# Side-chain recognition between a minibinder and Gallaecimonas phosphoglycolate phosphatase

Target, phosphoglycolate phosphatase from Gallaecimonas (possibly one domain of it): MIKAVAFDLDGTLVHSLPDLVWAANAMRRQLGLAAVGEDKVSQWVGNGISKLVERASQELGEAPQALALFEAAYQSHLAVASRPYDGALAVLTELGRRGFALALVTNKASRFAIPLVRDLGLEPHFEHILCGDSLAAKKPDPLPLTWLCQRFDLAPAELLMVGDSKNDIQAAQAAGCPSVGLTGGYNYGEDIGLSNPDFTLDSLAALLELPALQQR

Starting minibinder, 72 residues: QLVNRYEYLTDDQFDRIVEFSFRLLALADSGDAGDQAEYRRLRPAFKERFRAFYQSPEDPENLRELMELVAQ

Here is the predicted structure of the unmutated complex.
Amino acid sequence: MIKAVAFDLDGTLVHSLPDLVWAANAMRRQLGLAAVGEDKVSQWVGNGISKLVERASQELGEAPQALALFEAAYQSHLAVASRPYDGALAVLTELGRRGFALALVTNKASRFAIPLVRDLGLEPHFEHILCGDSLAAKKPDPLPLTWLCQRFDLAPAELLMVGDSKNDIQAAQAAGCPSVGLTGGYNYGEDIGLSNPDFTLDSLAALLELPALQQR
Amino acid sequence: QLVNRYEYLTDDQFDRIVEFSFRLLALADSGDAGDQAEYRRLRPAFKERFRAFYQSPEDPENLRELMELVAQ
Repeated sequence: MIKAVAFDLDGTLVHSLPDLVWAANAMRRQLGLAAVGEDKVSQWVGNGISKLVERASQELGEAPQALALFEAAYQSHLAVASRPYDGALAVLTELGRRGFALALVTNKASRFAIPLVRDLGLEPHFEHILCGDSLAAKKPDPLPLTWLCQRFDLAPAELLMVGDSKNDIQAAQAAGCPSVGLTGGYNYGEDIGLSNPDFTLDSLAALLELPALQQR
Repeated sequence: QLVNRYEYLTDDQFDRIVEFSFRLLALADSGDAGDQAEYRRLRPAFKERFRAFYQSPEDPENLRELMELVAQ
């Protein structure tokens, strides 16, 4: 019986790509590189900002200033064009009303993730927020989910992981947690179904129809 | 399929928007009450106009309104 739900942020609750694309292109322009579109940048998201920057500056081989340029640009443009996906706030509200404990688990660093979720009105819904720098390991390592199981006093089978990338599904499988894969997020151009989530859904609103989430 | 919004911007327009976003950050980080008031005025307008441009970049009014703001 599910008693708690953990959510990914980027590509799951928030369409954060517009601000990441802006920051990537501000960095690339300062490095003398051509601009790239959302479809390319979406393939770089999910492993933290350091890895995104490595991918977004790969034409240069070594670009030691790239991370600082990206982070400055991203900080200056944080939460400007990012928006919750349709139904995100309503789903979090309704799951809370049904008695589920809610947590956020993101590989995004806290200095960006926390202001973003505050600006978008998401922060009050979560009992715990785990960012890429919160623990000794981040997704796909199971540690964020095993940490939540201990804090919620739950067996792994009672914590549902909801995410849009293979990192979310792999973390859940390694922790022994059930998982939902959402289509339409940022999964490196791959079908999330190839990671074998327990459920594949096309929208956050579809969570409310899952039998396991009807009532706690 | 995602749309590449940057095809609608010249290099100069892109640079001016970037400069404006850093100016907003500097206002936000300032200890001056006047700068804080200016930040609180400009940031909502920037979010509104940037989002309109981002949502419908093919509408030239959206880019024109964004560029009017960042030129201030």

The site spans helices and loops of the target. The binder's first helix lies against target W22, N25, A26 and R29 and reaches A72, A73, Q75 and S76. Its second helix meets target P18, H77, V80 and A81, along with the charged E38, R83 and D119. The binder's N-terminal loop runs past target W22 and the stretch from G37 to D39.

All structures and binding effects described here are computed, and none was measured. Each variant is made from the running best, initially the starting design, and compared with it. Mutations always refer to the binder.

## 1. D29->Q/K47->R

The variant D29->Q/K47->R is predicted to bind better. On the second helix, arginine keeps the lysine's contact with target V80 and its salt bridge to D119, and adds a hydrogen bond to the backbone of A79. On the first helix, glutamine grazes target Q75, where aspartate had no steady partner. Binder S21 loses its hydrogen bond to target S76. Either mutation could supply the gain, and both enter the running best.

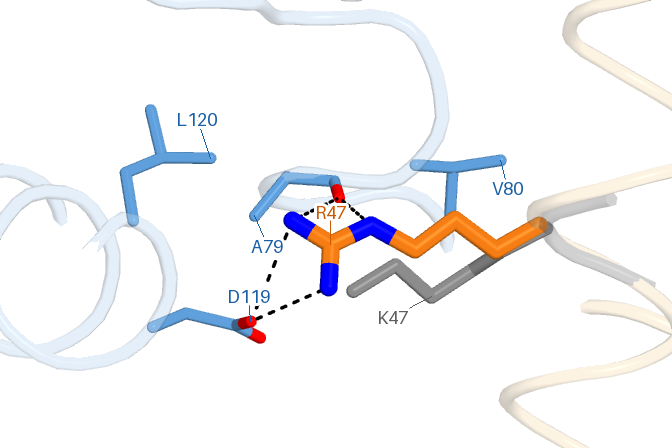
K47->R beside target A79, V80 and D119, with the old side chain gray, the new one orange and target residues blue. The close-ups each come from a single predicted structure, whose polar contacts are dashed; only those that persist from model to model count as bonds in the text.

## 2. Y6->W/F46->Y

Y6->W/F46->Y ranks worse. In the binder's loop, tryptophan retains the tyrosine's contacts with target V21, W22 and N25 and reaches A35, but gives up a hydrogen bond to the W22 backbone. Binder L9 also loses touch with target W22. On the second helix, the new tyrosine donates or accepts a hydrogen bond at target H77, so an added polar contact does not guarantee a better design.

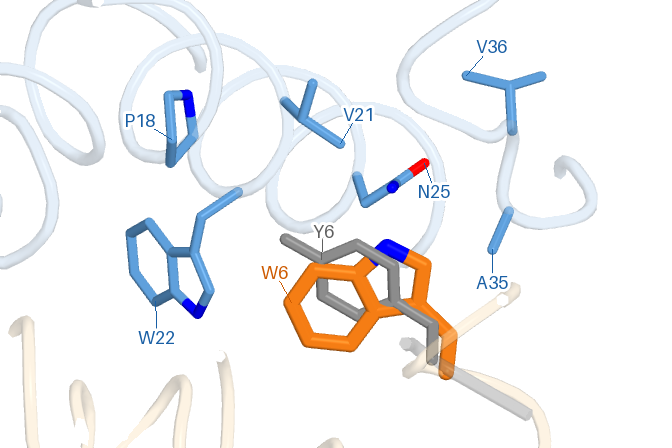
Y6->W among target V21, W22, N25 and A35.

## 3. S21->E/Y54->F

Predicted affinity decreases sharply with S21->E/Y54->F. Glutamate on the first helix stays against target S76 and forms hydrogen bonds with W22 and H77. Phenylalanine on the second helix keeps target P18 and meets A81, but lacks the hydroxyl that bonded to E38. Losing that bond may be costly, as may drawing a carboxylate out of water and into the interface.

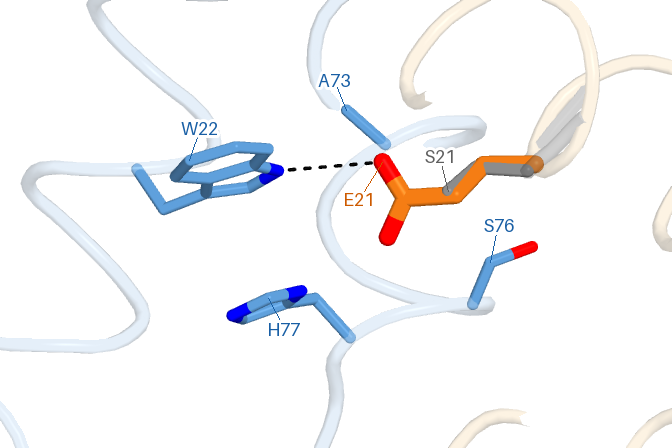
S21->E near target W22, S76 and H77, with the old binder laid onto the new pose.

## 4. Y6->D/F22->P

The calculation strongly disfavors Y6->D/F22->P. It finds no reliable binding arrangement, so only the old contacts offer clues. Binder Y6 lay against target V21, W22 and N25, and binder F22 against A72, A73 and S76. Aspartate would bring charge to a largely nonpolar patch, while proline, which lacks a backbone NH, may distort the first helix.

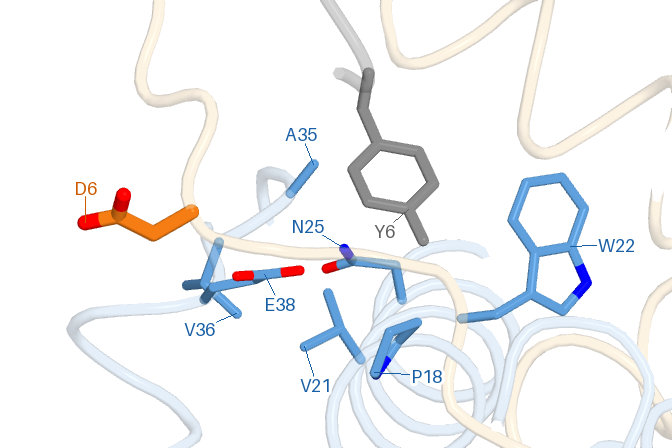
Y6->D near target V21, W22 and N25, with the variant laid onto the earlier design's pose.

## 5. F46->W/Y54->K

F46->W/Y54->K is expected to be a much weaker binder, and its placement on the target is uncertain. Both mutations fall on the second helix. Tryptophan may be too bulky where phenylalanine met target H77 and V80. Lysine could in principle pair with target E38, but it cannot reproduce the tyrosine ring that rested on P18.

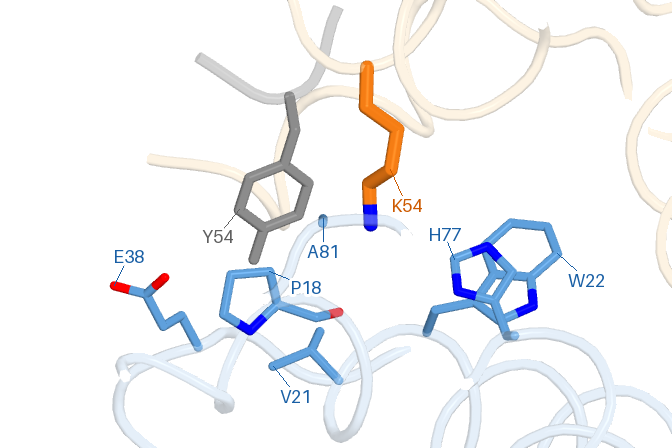
Y54->K with target P18, W22, E38 and A81.

## 6. F14->N/F50->Y

The pair F14->N/F50->Y ranks far worse and gives no dependable model of the complex. The two phenylalanines approached target W22 from different helices, binder F14 also covering N25, A26 and R29, and binder F50 covering H77, V80 and A81. Asparagine removes much of one nonpolar surface, and tyrosine adds a hydroxyl to the other. Either could disturb the packing.

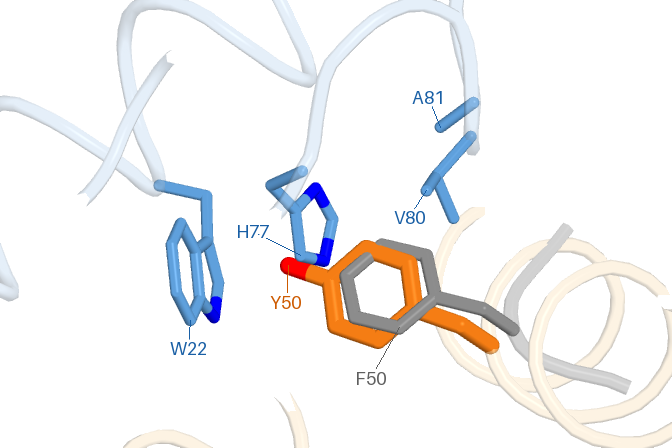
F50->Y amid target W22, H77, V80 and A81.

## 7. R47->K/R51->Y

With R47->K/R51->Y, predicted affinity increases. Position 47 returns to lysine, keeping the salt bridge to target D119 but losing the bond to A79. Binder R51 had hydrogen bonded to the backbone of target V80 and S82, while holding its positive charge close to R83. Tyrosine instead lies against target A81 and R83, plausibly relieving that repulsion. Binder R5 also gains a salt bridge to target E38. This variant becomes the running best.

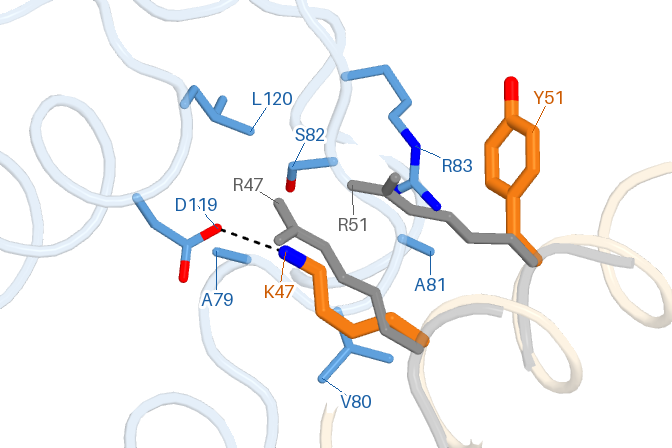
R47->K/R51->Y alongside target V80, A81, R83 and D119.

## 8. Q1->N/F50->K

Q1->N/F50->K is predicted to bind far worse, and the binder cannot be placed with confidence. Its terminal glutamine had no steady contact, whereas its F50 sat among target W22, H77, V80 and A81. Putting a charge into that mostly nonpolar setting is the likelier cause, although the two mutations are not tested separately.

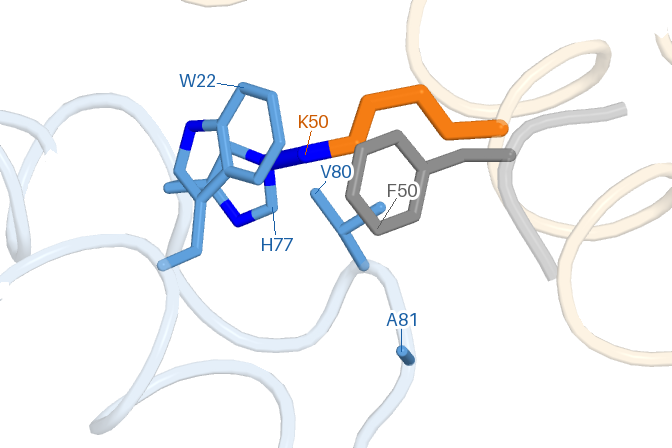
F50->K with target W22, H77, V80 and A81.

## 9. F14->E/F50->Y

F14->E/F50->Y is heavily disfavored by the calculation. Tyrosine at position 50 touches the same target residues as phenylalanine did. Glutamate at position 14 forms a salt bridge with target R29 but abandons W22, N25 and A26, and the binder's loop loses its polar links to target E38 and W22. The contacts suggest that an ion pair is a poor substitute for the ring at 14, though the tyrosine hydroxyl may carry its own cost.

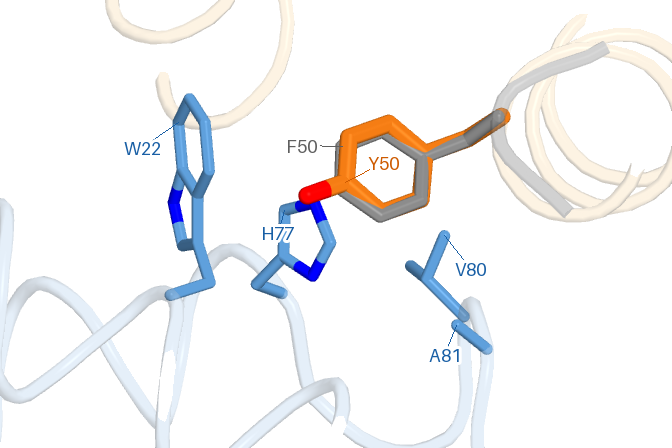
F50->Y next to target W22, H77, V80 and A81.

## 10. D11->Q/F22->W

A large decrease in predicted affinity follows D11->Q/F22->W, both on the first helix. Glutamine still touches target R29 but, being neutral, loses the aspartate's salt bridge. The binder's new tryptophan meets only target A72, where phenylalanine also reached A73 and S76. Lost charge pairing, a poorly fitting larger ring, or both may be responsible.

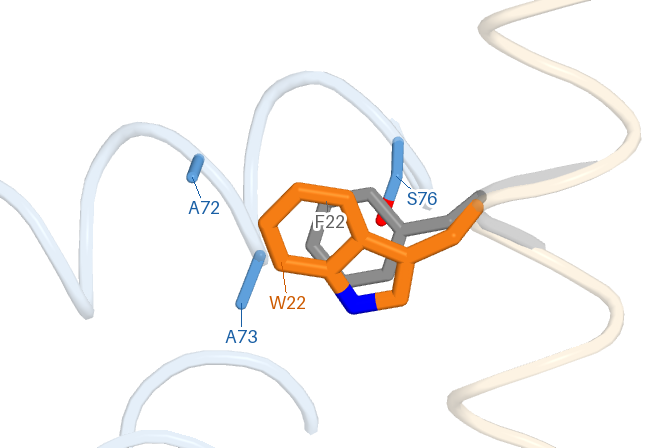
F22->W opposite target A72, A73 and S76.

## 11. I17->W/S21->R

I17->W/S21->R ranks much worse, with no trustworthy bound geometry. In the running best, binder I17 touches target W22, and binder S21, one helical turn away, touches target S76. Both replacements are considerably larger, and they may crowd the space between the first helix and the target.

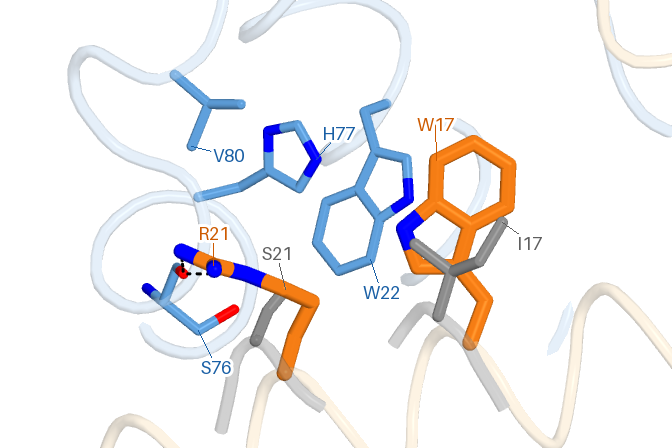
I17->W/S21->R near target W22, S76, H77 and V80.

## 12. L2->K/F14->L

L2->K/F14->L is expected to be a weaker binder. In the loop, lysine makes fuller contact with target D39 than leucine did. At position 14, leucine keeps target W22 and R29 but no longer reaches N25 or A26. Binder L9 and D15 also lose their packing against target W22 and R29, respectively. Nonpolar character alone may be insufficient at 14 without the breadth of a ring.

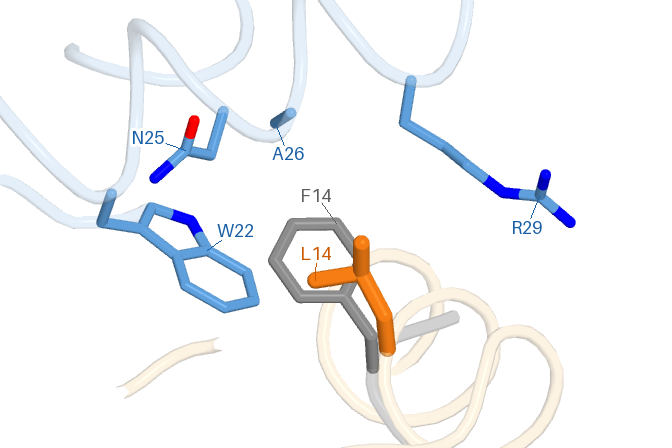
F14->L against target W22, N25, A26 and R29.

## 13. S21->I/F50->S

The variant S21->I/F50->S is predicted to bind much worse. Isoleucine extends the contact at position 21 from target S76 to A73 and H77. Serine at 50, however, only skims target H77 and V80 and loses W22 and A81. The binder shifts, and its loop loses bonds to target E38 and W22. A gap left by the phenyl ring is a plausible cause, though isoleucine could also displace the helix.

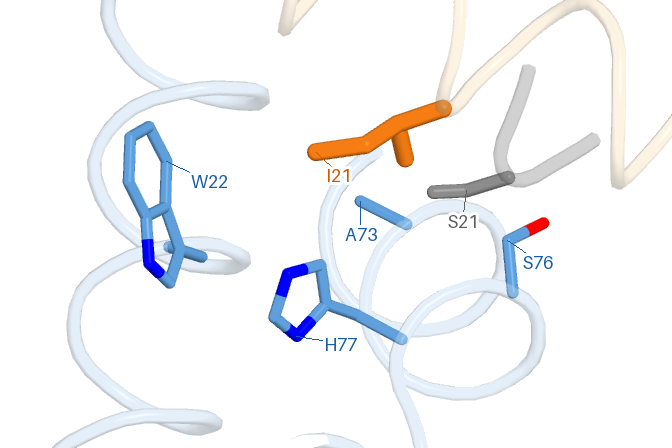
S21->I beside target W22, A73, S76 and H77.

## 14. R5->L/Y6->S

The calculation favors R5->L/Y6->S. Serine gives up the tyrosine's contacts with target V21, W22 and N25 and merely brushes A35. Leucine trades the arginine's salt bridge to target E38 for contact with W22. Nearby, binder V3 forms a backbone-to-backbone hydrogen bond with target E38, and binder N4 meets G37, while binder Y54 gains a hydrogen bond to target H15. The loop appears to resettle, with leucine taking over part of the tyrosine's role. Both mutations pass into the running best.

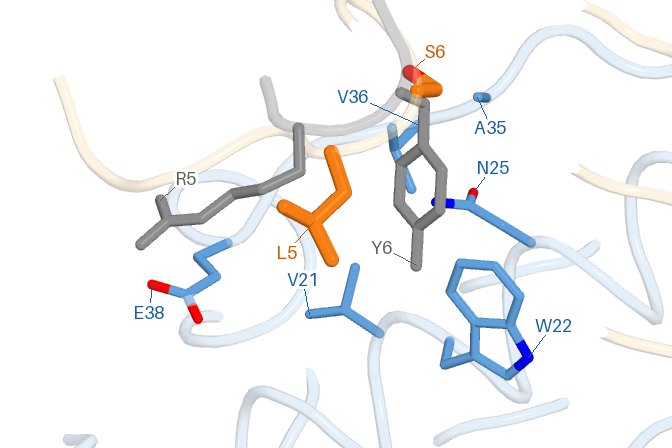
R5->L/Y6->S with target V21, W22, N25, A35 and E38.

## 15. F22->P/F46->L

Predicted affinity decreases steeply for F22->P/F46->L, and no well-defined complex emerges. The mutations remove one ring from target A72, A73 and S76 and another from H77 and V80. As in variant 4, proline may disrupt the first helix, and leucine may also fill the space at 46 less well.

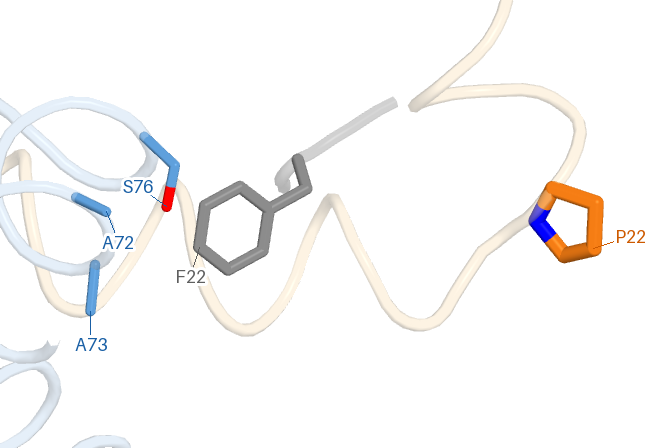
F22->P near target A72, A73 and S76, with the variant laid onto the earlier design's pose.

## 16. L2->P/F22->A

L2->P/F22->A ranks about the same, and the running best is retained. Proline in the loop keeps target D39 but loses E38, against which binder V3 now rests. Alanine at 22 leaves only a faint contact with target S76, and binder S21 loses a hydrogen bond to that residue. The contacts do not explain why these losses cost so little. The result does suggest that the poor ranks with proline at 22 reflect more than a missing ring.

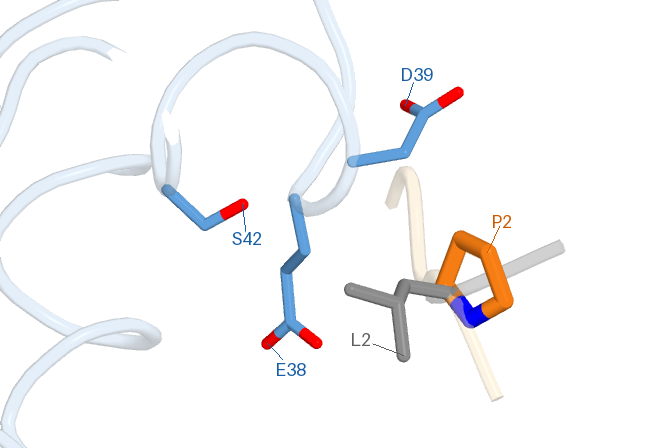
L2->P beside target E38, D39 and S42.

## The final design and what the target favors

The best design overall is variant 14: QLVNLSEYLTDDQFDRIVEFSFRLLALAQSGDAGDQAEYRRLRPAFKERFYAFYQSPEDPENLRELMELVAQ

It carries R5->L/Y6->S/D29->Q/R51->Y, with position 47 back at its original lysine. It ranks far better than the start, and its interface is predicted with confidence.

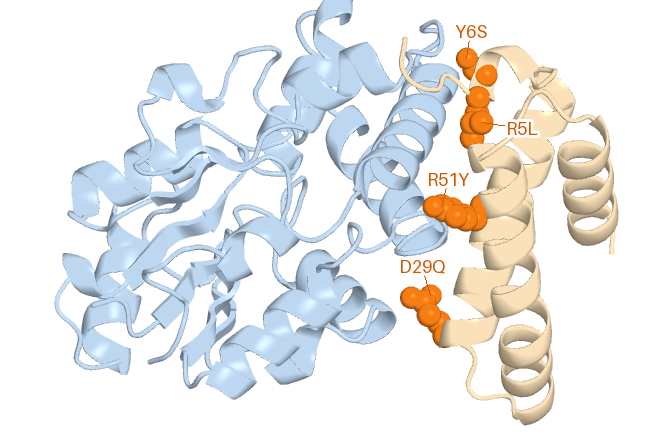
The final complex, with the target pale blue, the binder pale orange and side chains that differ from the start as orange spheres.

Because the mutations come in pairs, preferences at single positions are inferences. The predictions favor a nonpolar cluster around target W22, built on phenylalanines at binder positions 14 and 50 and lined by binder L5, L9, I17 and V18. Every variant that replaces either phenylalanine ranks worse, as does every one that alters binder F46, Y54 or the small S21.

Around this core, the predictions favor matched charges: binder D11 and D15 facing target R29, binder R43 and a lysine or arginine at 47 facing target D119, and a neutral tyrosine at 51 beside target R83. The binder's loop allows more latitude, accepting serine at 6 when leucine occupies 5, and position 22 appears to tolerate alanine as well as phenylalanine. The predictions argue against polar or charged replacements for the core rings, added bulk at 17 and 21, and proline within the first helix.